The target is the hypersensitive response-inducing protein from Hypoxylaceae.

Target sequence: MKFSAAAVLFAAAAAAGSVAERDAVFSVSSFSAGCMRHSTQCVYHFFLSSPGAGEAKPVECSAPGPAGPNGELPEIKQGKCTDAAKSFNVAKVAEGLNFSVTSGEQTASHLIPKSQLVTSDEPNNVVQNYNGPTSFELTQ

Starting binder: GESKEERDFKKAMKEFKEAFNAYMAGKTKETEDAYDKAQKRAYEAYQKFPTPGAQLVFSRELWIQNQAFRAQ

Here is the predicted structure of the unmutated complex.
């Protein structure tokens, strides 16, 4: 009897306590980010879909930006998508890159940790690339 | 019609794609220099015609080329 009551409370608390699982707003697929070897330019590119959107085509989003002094991926203030109602932002934060998408008044995000940002070790062409999961959820 | 900036952007993008293909077909100093110049001209043309559509066209091309570089 003791374990039945405790198990029910843990199950209820677990279901009620996970805010991040309930906040998935967009799904990202084929995410890529990298800086060009023969360029001062970097690029973010991905596909975006909404959970439960049915047969709607995924939205394509991308933006160029100038590399930082050490070939670092740049911030993006107003990334564009094939659906003009959507835009994306990439902001540098202490933990890595805060990647977010806005659609109307709704904004959802995902933290890209520094461990997923890999720098090439080729001499005279040090550039940063994303080497993490190519699919992930954006949450509020 | 289309503006001078739009025409210049379209021309620069065509030349950028062509220079990329030539460089990837034969990596010489001459094709490398032509590629570097074409990329610079495409970026400069984009800066003068920075519409949402041009951003998507330009960044998609960068993405395609970067994928090809990483695959070699």
């Amino acid at each position: 009897m003791k374990f039945s009551a405790a198990a029910v409370l843990f199950a209820a608390a677990a279901a009620a306590g996970s805010v991040a699982e309930r906040d998935a707003v967009f799904s990202v697929s084929s995410f890529s980010a990298g800086c060009m070897r023969h360029s001062t330019q970097c690029v973010y590119h991905f596909f975006l879909s909404s959970p439960g959107a049915g047969e709607a085509k995924p939205v394509e989003c991308s933006a160029p930006g100038p590399a930082g002094p050490n070939g670092e991926l740049p911030e993006i203030k107003q990334g564009k998508c094939t659906d003009a109602a959507k835009s994306f932002n990439v902001a540098k934060v202490a933990e890595g890159l805060n990647f977010s998408v806005t659609s109307g008044e709704q904004t959802a995000s995902h933290l890209i940790p520094k461990s997923q940002l890999v720098t090439s070790d080729e001499p005279n062409n040090v550039v940063q690339n994303y080497n993490g999961p190519t699919s992930f959820e954006l949450t509020q | 019609g289309e503006s001078k900036e739009e025409r210049d952007f379209k021309k620069a993008m065509k030349e950028f794609k062509e220079a990329f293909n030539a460089y990837m077909a034969g990596k010489t100093k001459e094709t490398e220099d032509a590629y570097d110049k074409a990329q610079k001209r495409a970026y400069e043309a984009y800066q003068k015609f920075p519409t949402p559509g041009a951003q998507l066209v330009f960044s998609r091309e960068l993405w395609i080329q970067n994928q090809a570089f990483r695959a070699q």

All structures and outcomes here are computed predictions, untested by experiment.

## Design 1

What happens if the binder takes Q to D at position 39, N to I at 66, Q to N at 67 and R to Y at 70? Q39 hydrogen-bonds to target H38 and S39, N66 rests on target M36, and the other two make only glancing contact.

Predicted binding is reduced, so the starting binder stays. I66 spreads over target G34, C35 and M36, and Y70 bonds to target N129, but D39 loses the bond to the H38 backbone. No single substitution can be blamed.

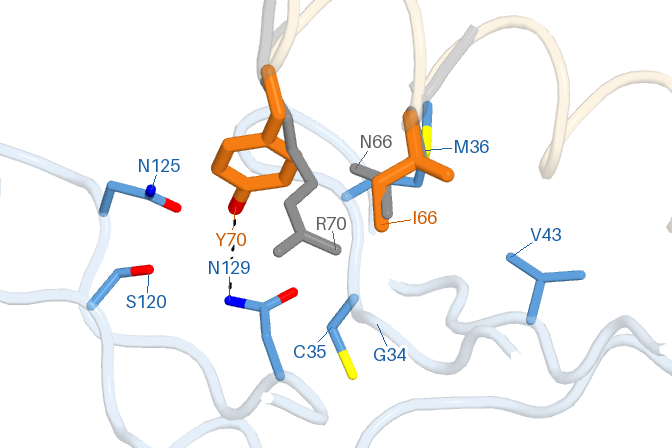
N to I at position 66 and R to Y at 70 near target G34, M36 and N129, with old side chains gray, new ones orange and target residues blue. These views use one predicted model apiece and draw its polar contacts as dashes; a bond that most other predictions lack is treated as absent in the text.

## Design 2

Q55, in the binder's third helix, lies against target A63, P64 and K80. What does Q to G at position 55 do?

This design is expected to be a much weaker binder. G55 holds no steady contact, and binder P52 and L56 also let go of target K80. In this setting, glutamine probably helps seat the start of the helix, whereas glycine leaves a gap and adds flexibility.

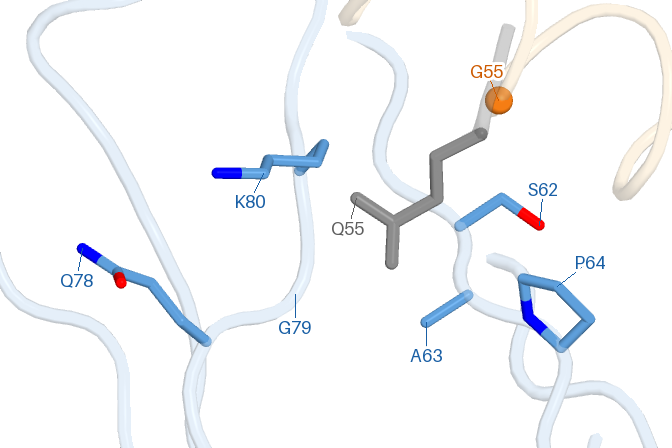
Q to G at position 55, beside target A63, P64 and K80.

## Design 3

How about Q to I at position 55, on that same patch, with L to K at 62, where leucine touches target M36 and V43?

Predicted binding is greatly reduced, and the binder cannot be placed reliably. A charge facing nonpolar residues may be costly, as may a branched side chain at 55, but the effects are not separable.

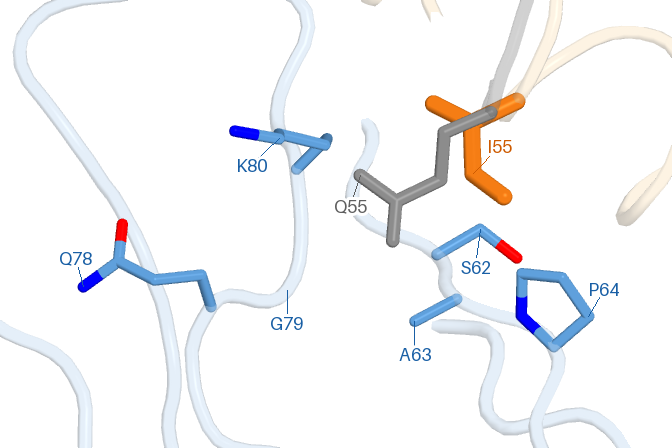
Q to I at position 55, beside target A63, P64 and K80.

## Design 4

Binder E32 bonds to target H38, Y46 meets target P64, Q67 grazes target S32, and F69 covers target M36. What follows from E to D at position 32, Y to L at 46, Q to S at 67 and F to I at 69?

Together they are predicted to impair binding severely, leaving no dependable model of the complex. Every side chain shrinks, so several outlying contacts may weaken at once.

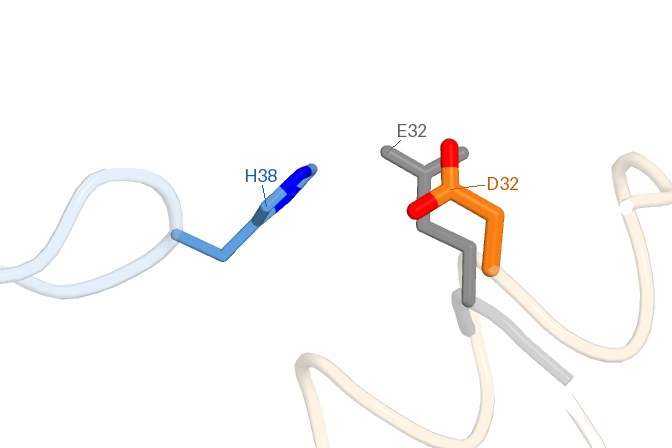
E to D at position 32 near target H38, with the variant laid onto the earlier design's pose.

## Design 5

Binder Q55, L56 and L62 cover target residues including P64, K80 and V43, while S59 hydrogen-bonds to target S62. What of Q to D at position 55, L to T at 56, S to D at 59 and L to F at 62?

A far weaker binder is expected, and its position on the target is uncertain. One plausible cost is burying two aspartates, whose charges prefer water.

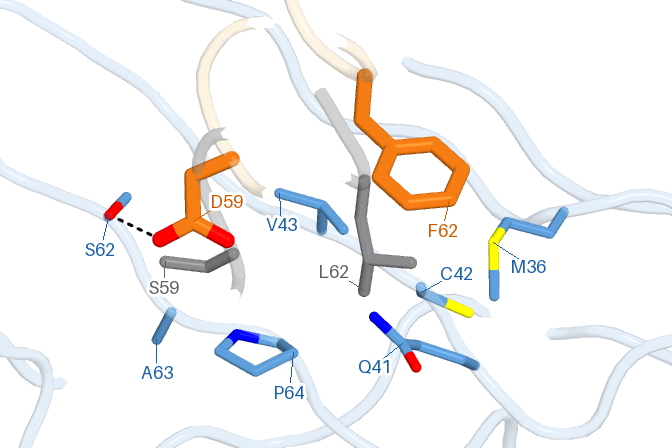
S to D at position 59 and L to F at 62, near target M36, V43, S62 and P64.

## Design 6

Suppose the substitutions are Q to N at position 39, L to V at 56, F to Y at 69 and R to T at 70. The old residues meet the target at H38 and S39, K80 through T82, M36, and faintly N129, respectively. Which way does the prediction move?

Predicted binding is sharply reduced. N39 keeps only target S39, V56 keeps only target K80, Y69 shifts to target R37, and T70 makes no lasting contact. Lost reach is a likely contributor.

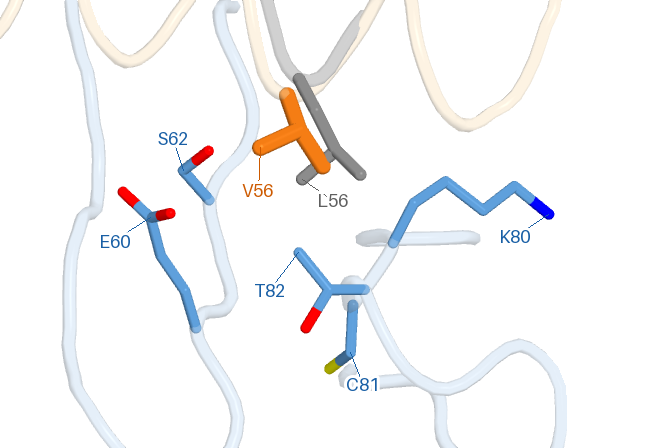
L to V at position 56, beside target K80, C81 and T82.

## Design 7

Binder R60 forms a salt bridge with target E60. Does R to K at position 60 matter?

It is predicted to improve binding, and this becomes the best design so far. K60 keeps the salt bridge and also lies against target E60, although binder Y46 loses target P64. Lysine may simply fit this spot more snugly than arginine, with its broad tip.

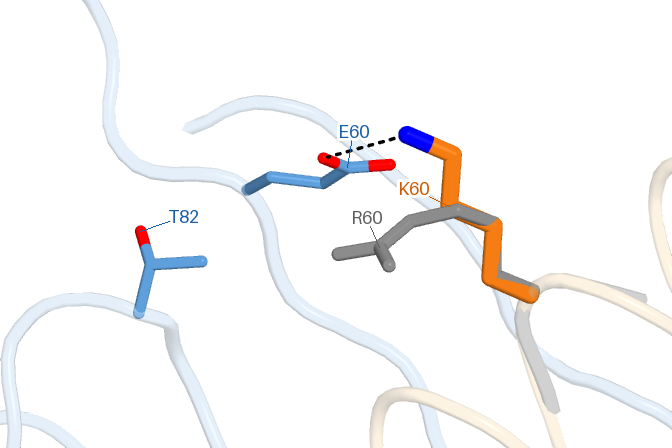
R to K at position 60, near target E60 and T82.

## Design 8

With K60 carried forward, what does L to R at position 62 do, where leucine sits on target M36 and V43?

The result is expected to be a much weaker binder, with no trustworthy placement. This substitution stands alone and echoes the design containing lysine here, suggesting that this nonpolar patch tolerates positive charge poorly.

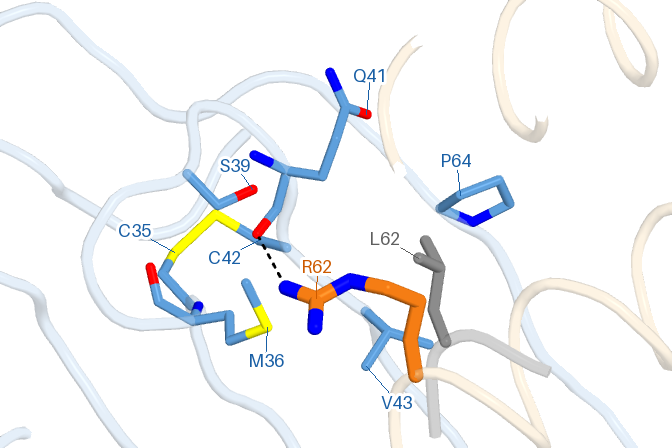
L to R at position 62, near target M36, Q41 and V43.

## Design 9

Binder Y43 leans on target Q41, and F58 on target P64. What comes of Y to E at position 43 with F to Y at 58?

Predicted binding is improved, and both substitutions are kept. E43 adds a hydrogen bond to target Q41, while Y58 stays on P64. Binder D36 and Q39 gain bonds to target H38, and Y46 regains P64. Glutamate plausibly suits the target's amide while a ring still suits its proline, though the credit cannot be divided.

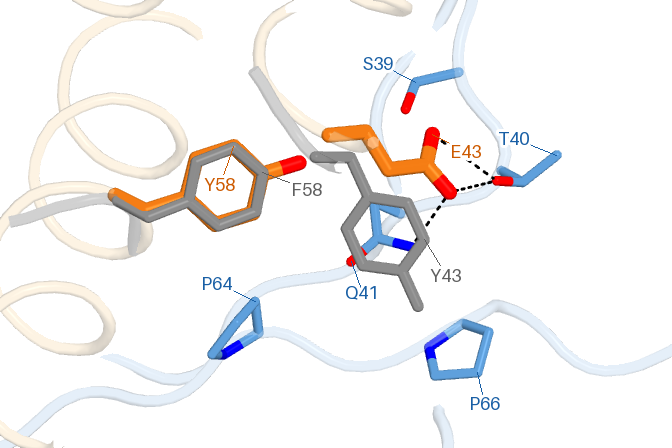
Y to E at position 43 and F to Y at 58, near target Q41 and P64.

## Design 10

F16, in the binder's first helix, has no steady contact with the target. What does F to Y at position 16 change?

Predicted binding is essentially unchanged, so design 9 remains the best design so far. Y16 just brushes target M36. Binder Y23 gains a bond to target H38 while Q39 loses one, perhaps an even trade.

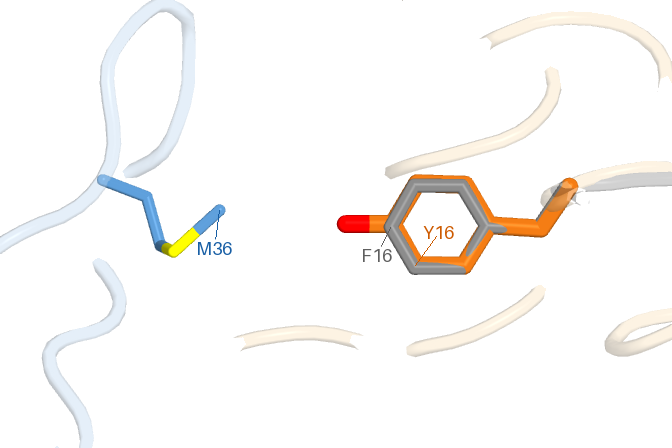
F to Y at position 16, near target M36.

## Design 11

Binder L56 spans target K80, C81 and T82, and F69 now only skims target M36. How do L to Q at position 56 and F to M at 69 fare?

They are predicted to impair binding. Q56 swaps its packing for a hydrogen bond to the backbone of target C81, M69 finds no steady partner, and binder D36 and P52 lose contacts. The new bond probably cannot repay the lost nonpolar surface, though position 69 may contribute.

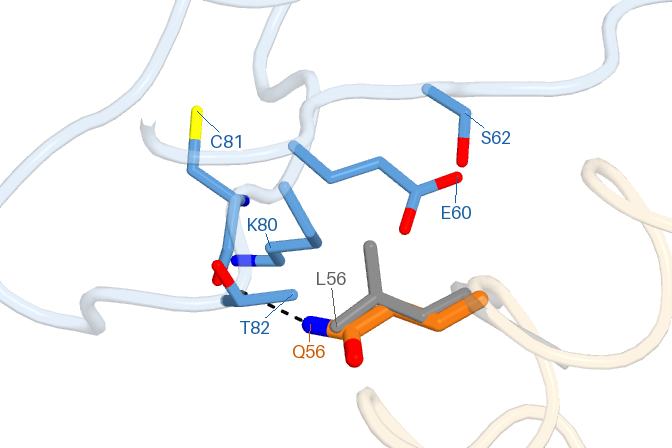
L to Q at position 56, beside target K80, C81 and T82.

## Design 12

Binder Q39 bonds to target H38 and S39, K60 pairs with target E60, F69 skims target M36, and R70 now bonds to target N129. What about Q to A at position 39, K to R at 60, F to L at 69 and R to I at 70?

Predicted binding is about the same, and the set is not kept. A39 and I70 lose their hydrogen bonds, while R60 retains the salt bridge. Binder L69 and Y23 now meet target H38, which may compensate.

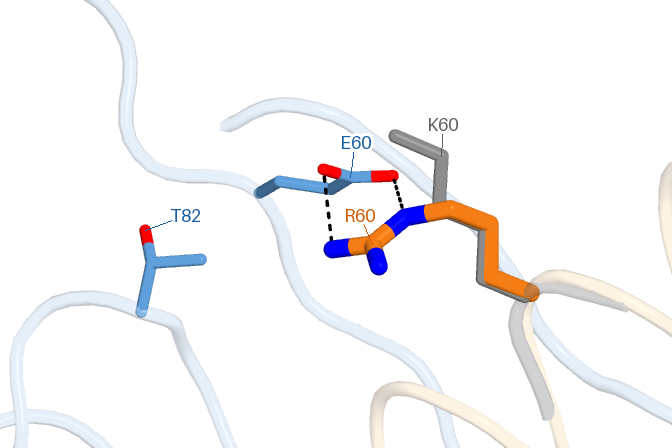
K to R at position 60, near target E60 and T82.

## Design 13

Binder Q55 lies on target A63, P64 and K80, and now bonds to the K80 backbone too. What does Q to R at position 55 bring?

A large reduction in binding is predicted. R55 leaves target A63 and moves its bond to the backbone of target Q78. Despite new bonds elsewhere, binder P52 loses target K80 and L56 loses target C81. Arginine may be too long here, or poorly placed beside a lysine.

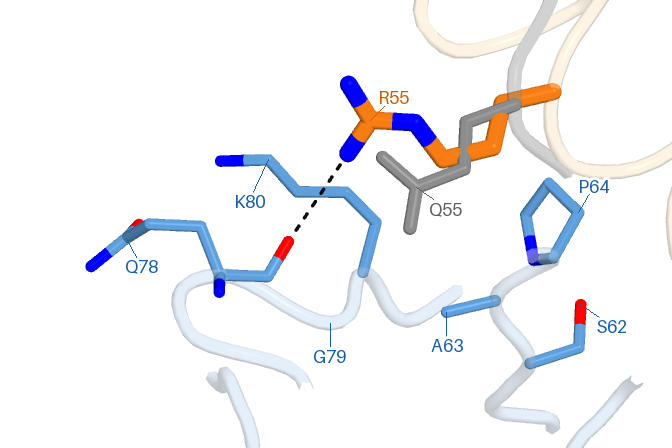
Q to R at position 55, near target P64, Q78 and K80.

## Design 14

Consider F to Y at position 16, Q to A at 39, N to H at 66 and F to L at 69. F16 has no steady target partner, Q39 bonds to target H38 and S39, N66 rests on target M36, and F69 skims it. What is the net effect?

This is expected to be a stronger binder and becomes the best design so far. H66 covers target G34 and M36 and bonds to target N129, while the other new residues make only light contact. Binder Y23 gains target H38, and L62 gains target P64. Histidine's polar ring may suit this mixed surface, but the gain belongs to the whole set.

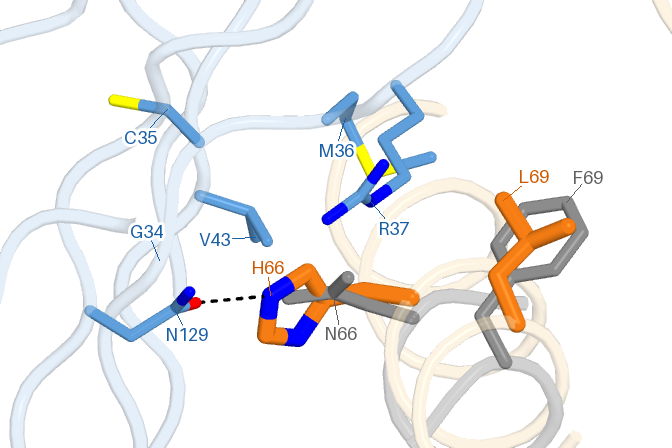
N to H at position 66 and F to L at 69, near target G34, M36, R37 and N129.

## Design 15

Binder D36 bonds to target H38, E43 bonds to target T40 and Q41, Q55 holds target A63, P64 and K80, and R70 touches target N129. What results from D to F at position 36, E to D at 43, Q to G at 55 and R to E at 70?

Predicted binding is roughly unchanged, and design 14 stays. F36 lies on target H38, D43 keeps target Q41, and G55 merely grazes target P64. E70 forms a salt bridge with target R37 and bonds to N129. Glycine alone is very costly in design 2, so the new contacts or the altered background may offset it.

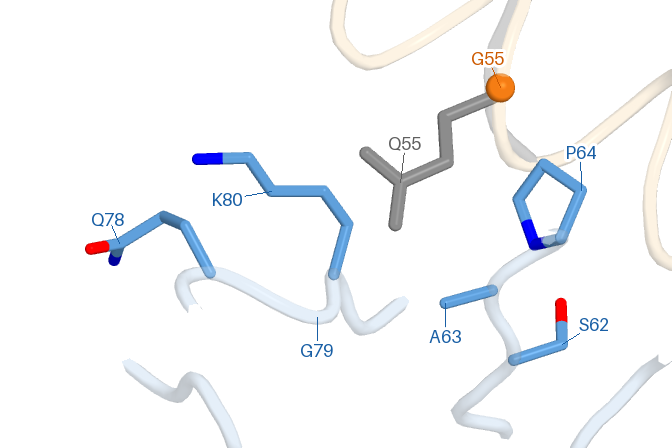
Q to G at position 55, beside target A63, P64 and K80.

## Design 16

What happens with E to A at position 43 and K to T at 60, where the old residues bond to target T40 and Q41 and pair with target E60?

Binding is predicted to stay about level, and neither substitution is kept. A43 still touches target Q41, and binder L62 joins it, but T60 has no salt bridge. The contacts do not explain why so little is lost; perhaps water competes for these polar partners.

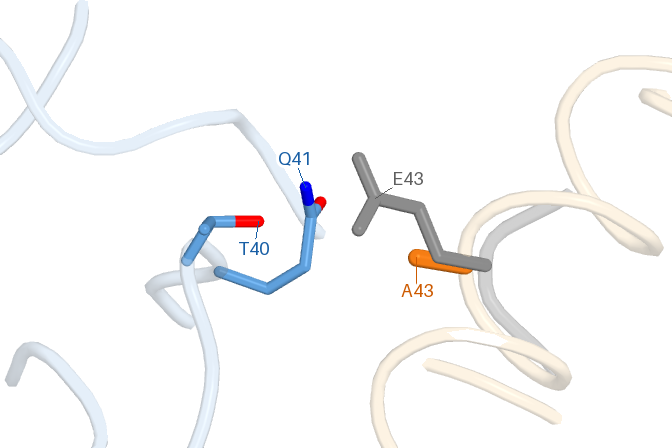
E to A at position 43, near target T40 and Q41.

## Design 17

Binder H66 meets target G34, M36 and N129, and R70 also touches N129. Where do H to N at position 66 and R to I at 70 lead?

Predicted binding is again largely unchanged. N66 keeps only target M36, I70 scarcely reaches N129, and binder W63 gains a bond to target S32. Histidine alone therefore seems unlikely to explain the advantage of design 14.

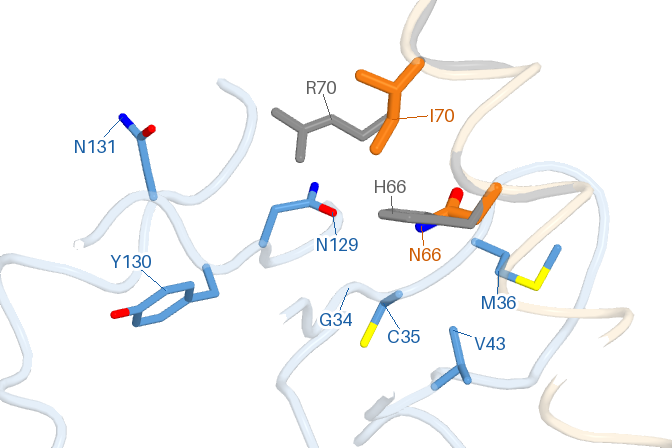
H to N at position 66 and R to I at 70, near target G34, M36 and N129.

## What the predictions favor

Design 14 is the best overall and is expected to be a much stronger binder than the start. It carries Y16, A39, E43, Y58, K60, H66 and L69.

Final sequence: GESKEERDFKKAMKEYKEAFNAYMAGKTKETEDAYDKAAKRAEEAYQKFPTPGAQLVYSKELWIQHQALRAQ

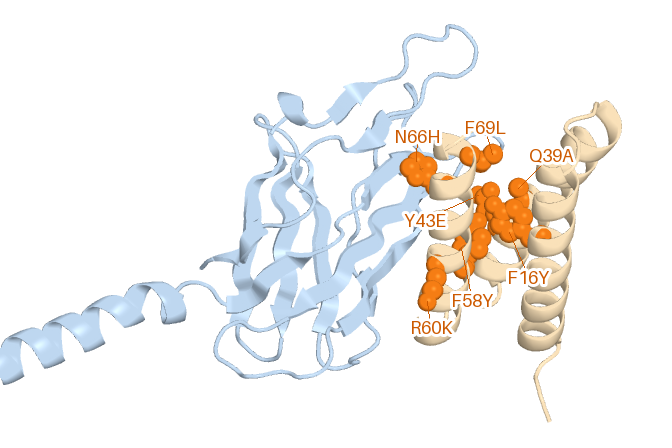
The whole final complex, with the target pale blue, the binder pale orange and side chains that differ from the start as orange spheres.

The predictions favor an interface carried by the binder's third helix. They prefer glutamine at 55 against target A63, P64 and K80, leucine at 56 across target K80 to T82, and leucine at 62 on target M36 and V43. A small, polar S59 and an aromatic W63 persist in every improved design, though neither is tested alone. Binder Y23, E32, Y35 and D36 surround target H38.

Lysine is favored over arginine at binder position 60, yet the salt bridge appears dispensable. Positions 39, 43, 66, 69 and 70 accept several side chains, depending on what accompanies them. The predictions argue against positive charge at 62, arginine or uncompensated glycine at 55 and, less certainly, shorter or polar residues at 56 and aspartates at 55 and 59.